# Substitutions in a nanobody directed at a cupin protein

A loop proline stood out at the binding site, with the nanobody's CDR3 gathered around its ring and backbone. It belonged to the target, a cupin domain-containing protein from Actinomycetota. All structures and binding outcomes here were predicted, and none was checked by experiment.

Target sequence: MAKFNVFTGKAPKDKSDPEGYHTGMARFGNRIGAGLIGGSLYELPPGQSICPYHFEYGDEEWLIVLQGRPTLRRPRGTQRLAPGDVVCFPPGPDGAHKVTNRTEETVRVLMVSTRNEPSVAVYPDSDKVGVWPGGKESLMLHRKDGNVDYWEGET

Starting nanobody: QVQLVESGGGLVQAGGSLRLSCAASGRTVSDLLVAWFRQAPGKEREFVAAVLWDGLTGYADSVKGRFTISRDNAKNTVFLQMNSLKPEDTAVYYCAAITLEELRYRRRSSFYWGQGTQVTVSS

Backbone model:
């Protein structure tokens, strides 16, 4: 049956990705027949991040460092990780995270998550809320309406 | 456990306004994510607006600036104020909800759904 090797597998870049997010990705979960758990391999050149700072209410996600020393931002602060480190991002604000390569070497990480529906993702830096009600529907919505402070209590 | 009843739909001329209501029972609306969806004939259901349990709101691009979602905890009701209505806003509007607890602990795999209310915008 289908397999994917996370050490030798390729993570191609999407040329349409915005500046700061030119990171290679391979969504291997679907390739190996996963239905309940998703998995992606990311390859981060120097200076790049996987995705904006966010948390989810519908899914638990794990970061597994394969190569290099990524910087992990969480609500309590930032820390440099090392190969072999595993970090859990639980559902809710305490699971907010952003993964950035601030080194001069390539970083490779796995992101493994549950695939629950419905799910809500919150993007605190950009004031966006993503809603995944189920099936193939997904929407990214902007919170900028001029009448709500999303970052209540943020310092 | 949560029941949702939509009301306030109807026929309105383009440029007009309607206010939809989603009355919740079984749980306090401040414990819910409440979202409005709409489905036009022959089209897929699409997201319109949401209010989270902490009061955070969000909108689809197609309605931003025209629609406002709000919550009245005393009435246990979520409202969708729809202004500057267009014929393309014609659809059945559905209220959907789920609690933070159900999402976080995965006690439920889908929203609770109302039965829908028809909105028709004539040109």
């Amino acid at each position: 049956m289908a397999k994917f090797n996370v050490f030798t597998g390729k993570a191609p870049k999407d040329k349409s990705d915005p500046e700061g997010y030119h990171t290679g990705m391979a969504r291997f979960g679907n390739r190996i027949g996963a239905g309940l758990i998703g998995g992606s391999l990311y390859e981060l050149p120097p200076g790049q991040s996987i995705c904006p700072y966010h948390f989810e209410y519908g899914d638990e996600e794990w970061l597994i460092v394969l190569q290099g020393r990524p910087t992990l931002r969480r609500p309590r602060g930032t820390q440099r990780l090392a190969p072999g480190d595993v970090v859990c991002f639980p559902p809710g604000p305490d699971g907010a995270h952003k993964v950035t390569n601030r080194t001069e070497e390539t970083v490779r990480v796995l992101m493994v998550s549950t695939r629950n529906e419905p799910s809500v993702a919150v993007y605190p830096d950009s004031d966006k809320v993503g809603v995944w009600p189920g099936g193939k529907e997904s929407l990214m919505l902007h919170r900028k309406d001029g009448n709500v402070d999303y970052w209540e209590g943020e310092t | 456990q949560v029941q949702l009843v939509e009301s306030g739909g109807g026929l309105v001329q383009a440029g007009g306004s309607l206010r939809l209501s989603c009355a919740a029972s079984g749980r306090t609306v401040s414990d819910l994510l409440v979202a409005w969806f709409r489905q036009a004939p022959g089209k897929e259901r699409e997201f319109v607006a949401a209010v989270l349990w902490d009061g955070l709101t969000g909108y689809a691009d197609s309605v931003k600036g025209r629609f406002t979602i709000s919550r009245d905890n005393a009435k246990n009701t979520v409202f969708l104020q729809m202004n500057s209505l267009k014929p393309e806003d014609t659809a059945v509007y559905y209220c959907a909800a789920i609690t933070l607890e159900e999402l976080r602990y995965r006690r439920r795999s889908s929203f609770y759904w109302g039965q829908g209310t028809q909105v028709t915008v004539s040109s």

Residues were numbered sequentially along each chain, without an antibody numbering scheme.

1. The first mutant was W53S. In the starting design, W53 in the binder's CDR2 rested against target Y57. The mutant's complex was predicted to be looser than the starting one. No reliable pose emerged, but serine probably could not replace the broad surface that tryptophan offered the tyrosine ring.

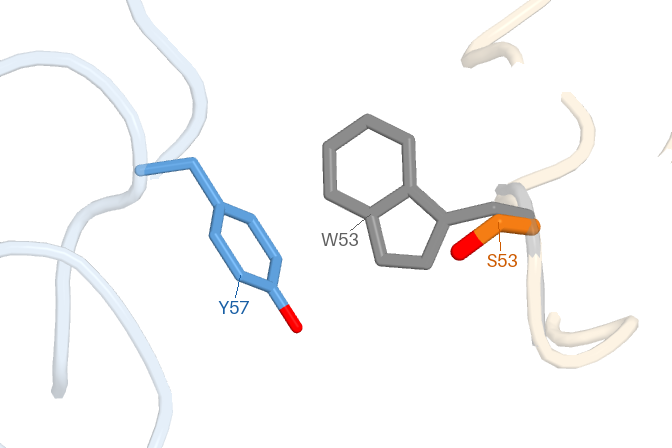
W53S laid onto the earlier pose beside target Y57, with the old side chain gray, the new one orange and the target blue. Dashes in these pictures mark polar contacts in a single prediction; the discussion ignores those that don't recur across predictions.

2. L56T changed a CDR2 leucine that lay against target V129 and R143. Predicted affinity was lower than for the best design so far, still the starting nanobody. The mutant could not be placed with confidence. Threonine, shorter and more polar, presumably made a poorer partner for valine and the aliphatic stem of arginine.

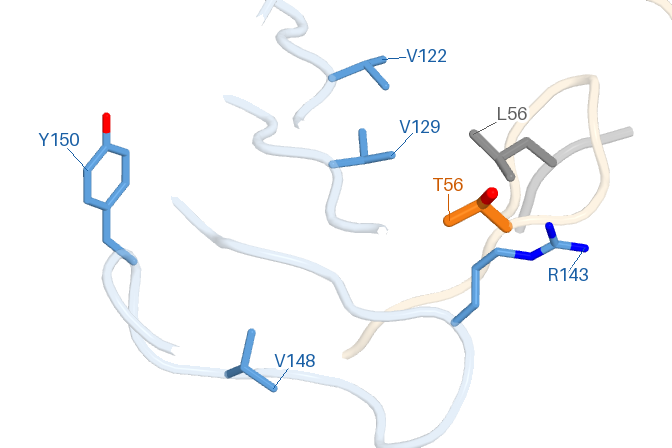
L56T with target V122, V129, R143, V148 and Y150.

3. L56G removed the same side chain from beside target V129 and R143 altogether. Modelled binding dropped. The pose was uncertain, though lost nonpolar contact and a more flexible backbone were both plausible costs.

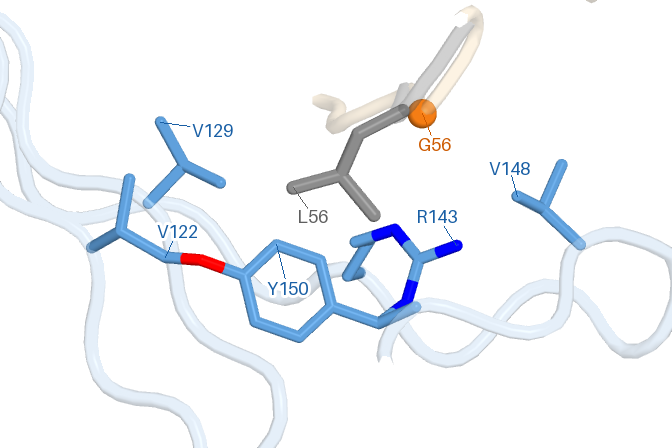
L56G laid onto the earlier pose, near target V129 and R143.

4. L103I/S109Y altered CDR3, where L103 leaned on target Y57 and P118, and S109 grazed target E117 and P118. The pair was expected to leave the binder less able to bind. No dependable pose was found. Either isoleucine's branching near the backbone or tyrosine's bulk might have disturbed the fit around the proline.

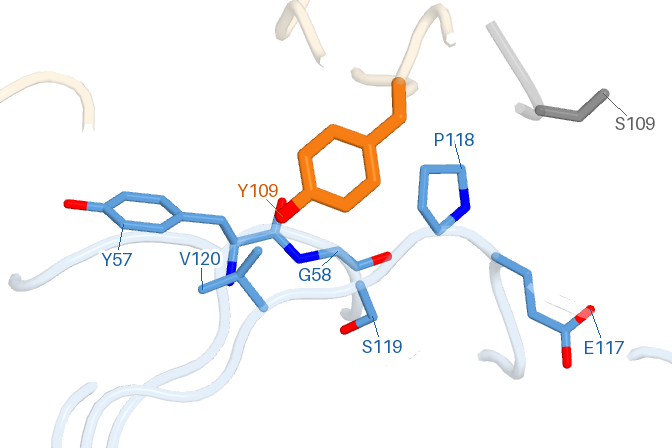
S109Y laid onto the earlier pose, near target Y57, E117 and P118.

5. R106K replaced a CDR3 arginine that hydrogen-bonded to the backbone of target G58 and P118 and lay against G58 and N116. The complex was computed to be looser than with the best design so far. Its geometry was unresolved. Positive charge alone apparently could not stand in for arginine, whose guanidinium can bridge separate backbone carbonyls.

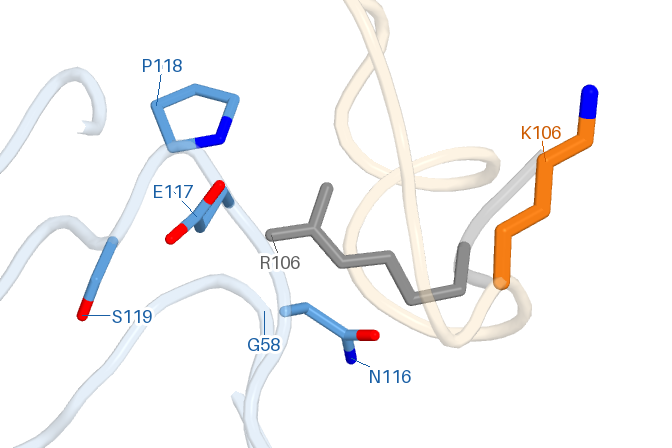
R106K with target G58 and N116 through S119.

6. L33I/R106N changed that arginine, with its bonds to the target backbone, along with CDR1 residue L33, which brushed target V120. Predicted affinity was lower, so the starting nanobody remained the best design so far. Without a trustworthy pose or either single mutant, the loss could not be assigned to one substitution.

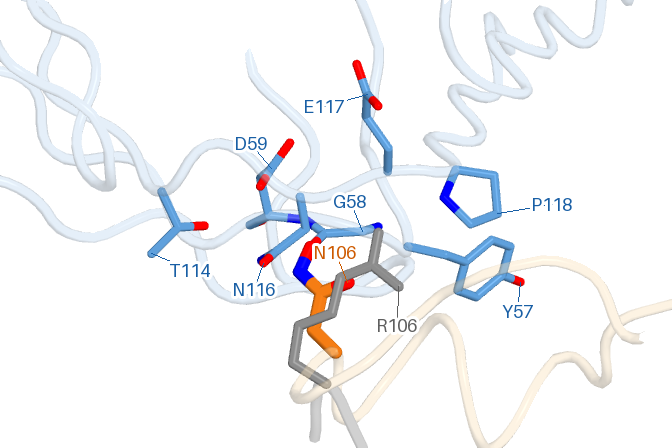
R106N near target Y57, G58, N116 and P118.

7. T57N/R104T changed two peripheral binder residues: T57 in CDR2 lightly touched target N147, and R104 in CDR3 skimmed target Y57 and P91. Modelled binding rose, and both substitutions were carried forward. Binder N57 grazed target L141 and G146, binder T104 formed a backbone-to-backbone hydrogen bond with target Y57, and binder W53 gained contact with target V120. The loops may have settled more closely onto the site, though neither substitution could be credited alone.

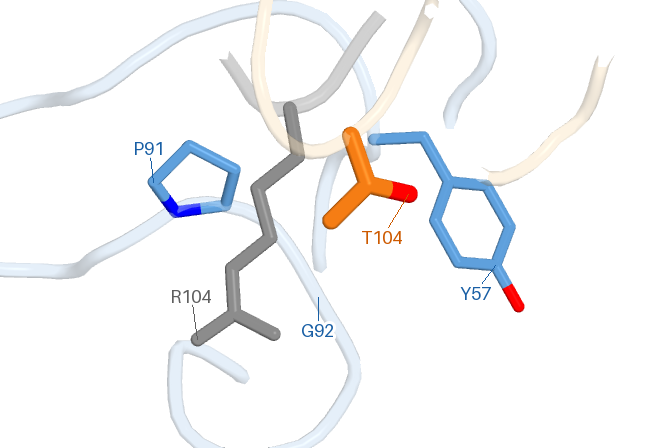
R104T with target Y57, P91 and G92.

8. F111M replaced a CDR3 phenylalanine seated against target P118 and P133. The substitution was expected to leave the binder far less able to bind than the T57N/R104T design. No convincing pose remained. Aromatic faces stack well on proline rings, and flexible methionine probably could not supply that flat surface.

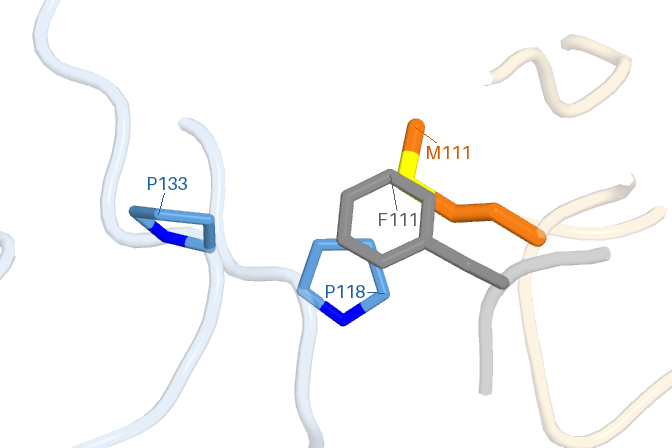
F111M with target P118 and P133.

9. S109K changed a CDR3 serine that only just reached target E117. The complex was predicted to be about as tight as with the best design so far, and the substitution was not kept. Lysine likewise only skimmed E117, forming no salt bridge, and the backbone bond from binder T104 to target Y57 disappeared. The new charge probably stayed mostly in solvent.

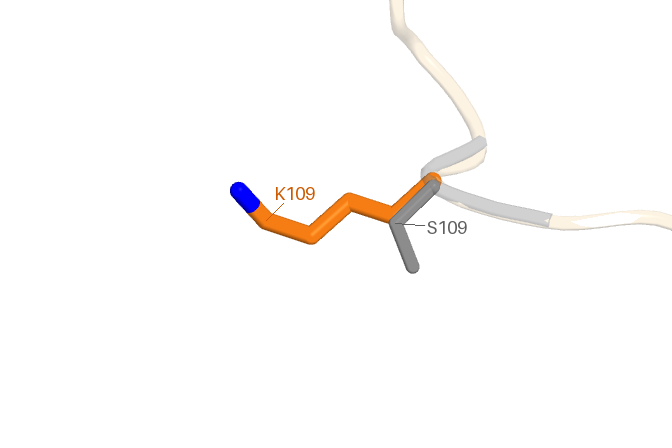
S109K, with no target residue close enough to be drawn.

10. R106S shortened the CDR3 arginine that bonded to the backbone of target G58 and P118 and touched N116. Predicted affinity was higher, and this became the best design so far. S106 made no steady target contact, but binder L103 gained a backbone-to-backbone hydrogen bond with target G58, while binder T104 lost its bond to target Y57. A very small residue may have let the loop itself approach G58. Lysine and asparagine perhaps left too little room, although both were tested in the starting design, and asparagine only alongside L33I.

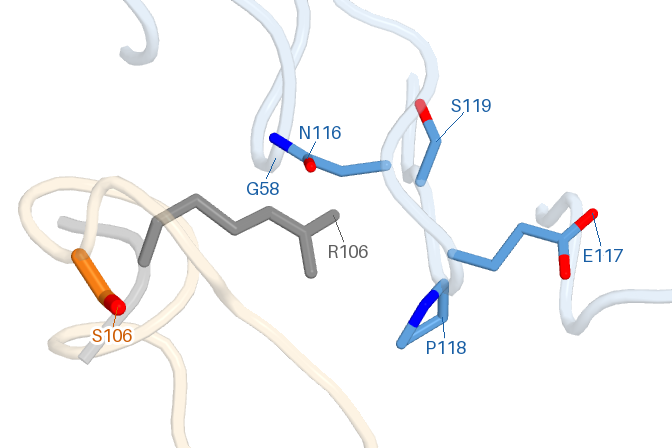
R106S with target G58 and N116 through S119.

11. Y59N replaced a CDR2 tyrosine whose backbone hydrogen-bonded to target N147. Binding rose in the model, and the substitution joined T57N/R104T/R106S in the best design so far. N59 made only glancing contact with target L139 and N147, and binder K64 no longer rested on N147. These contacts did not explain the gain.

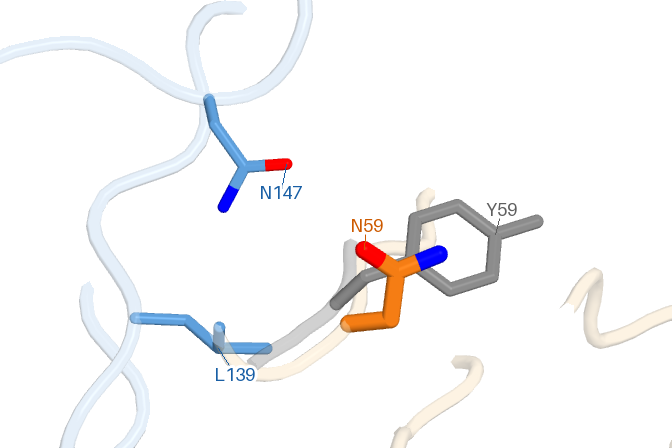
Y59N with target L139 and N147.

12. L56Y enlarged the CDR2 leucine, which by now nestled against target V129, L141 and R143. The mutant was expected to be much less able to bind and was set aside. Y56 hydrogen-bonded to target D127 and touched V129, H142 and R143, but not L141. Binder N59 gained a backbone bond to target N147, while binder W53 lost target V120. The larger ring seemed to disrupt nonpolar packing that the new hydrogen bonds could not make up for.

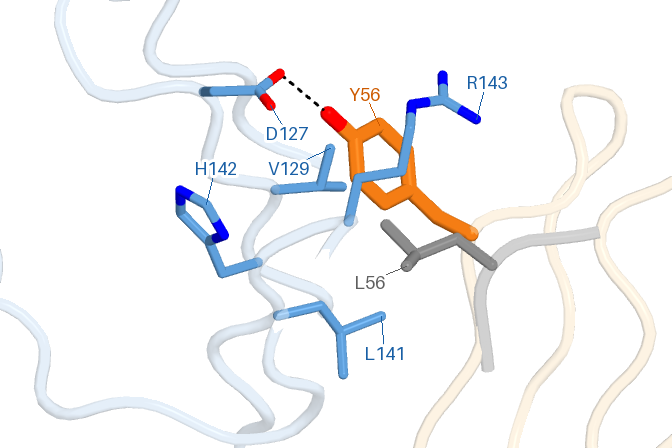
L56Y with target D127, V129, L141, H142 and R143.

13. N57T/L103Q reverted binder N57, which grazed target L141, and replaced binder L103, which pressed on target Y57, G58 and P118 and shared a backbone bond with G58. The complex was predicted to be far looser than with the best design so far. Binder T57 still grazed L141. Q103 kept the target Y57 contact and the G58 bond, but traded packing against G58 and P118 for a hydrogen bond to the P118 backbone. The pose shifted, separating binder L33 from target P118 and binder F111 from target P133. A polar amide in this nonpolar cluster was the likelier cause, though it was not tested alone.

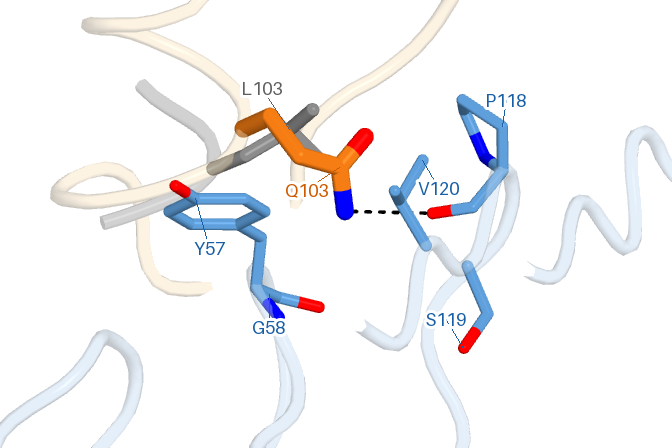
L103Q with target Y57, G58, P118, S119 and V120.

14. L56S/S109G changed the CDR2 leucine lying on target V129, L141 and R143, and the CDR3 serine at the edge of target G58, N116 and E117. Computed affinity was much lower. S56 scarcely reached L141 and R143, and G109 brushed E117 and P118. The binder moved, with its L33 losing contact with target P118 and its L103 no longer fitting against target G58. Loss of the leucine probably contributed, and glycine may also have loosened CDR3.

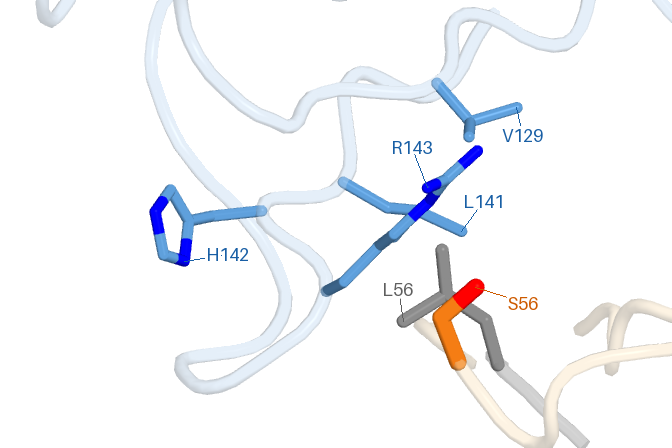
L56S with target V129, L141, H142 and R143.

15. L56A trimmed the leucine covering target V129, L141 and R143 to a methyl group. Modelled binding fell, and the best design so far stood. A56 kept only a faint contact with R143, although binder N59 gained a backbone bond to target N147. Alanine was nonpolar but apparently too short to cover the patch.

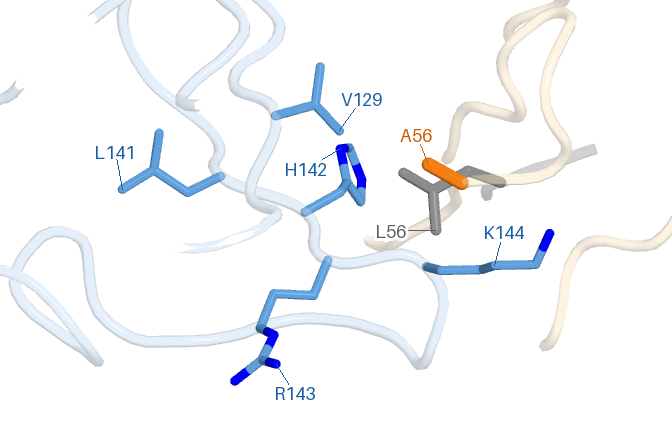
L56A with target V129 and L141 through K144.

The best design overall was T57N/Y59N/R104T/R106S. It was predicted to bind far better than the starting nanobody, with moderate confidence in the modelled interface.

Final nanobody: QVQLVESGGGLVQAGGSLRLSCAASGRTVSDLLVAWFRQAPGKEREFVAAVLWDGLNGNADSVKGRFTISRDNAKNTVFLQMNSLKPEDTAVYYCAAITLEELTYSRRSSFYWGQGTQVTVSS

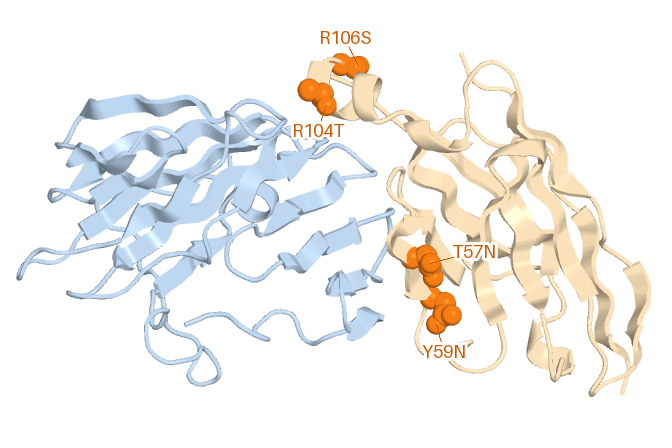
The whole final complex, with the target pale blue, the binder pale orange and the side chains that differ from the start as orange spheres.

Taken together, the predictions favored nonpolar side chains of the proper shape at the center of the interface. Binder position 111 did better with an aromatic ring against target P118 and P133. Position 56 called for leucine on target V129, L141 and R143, as smaller, polar and bulkier replacements all fared worse. Tryptophan suited position 53, against target Y57 and V120. Leucine also appeared to suit position 103, against target Y57, G58 and P118, though it was changed only in double mutants.

Other contacts in the final model were not tested individually. Binder L33 and I98 met target P118, binder F37 and F47 met target P133, binder L52 met target V131, and binder L100 met target Y57. Binder D54 formed a salt bridge with target R143, while binder E46 sat near the like-charged target E137, a possible liability.

The predicted gains came around this core, with smaller polar residues at binder positions 59 and 106 and with the T57N/R104T pair. At 106, serine was favored over arginine, whereas the conservative lysine was not. The predictions argued chiefly against shrinking the core side chains or giving up their nonpolar packing for an extra hydrogen bond.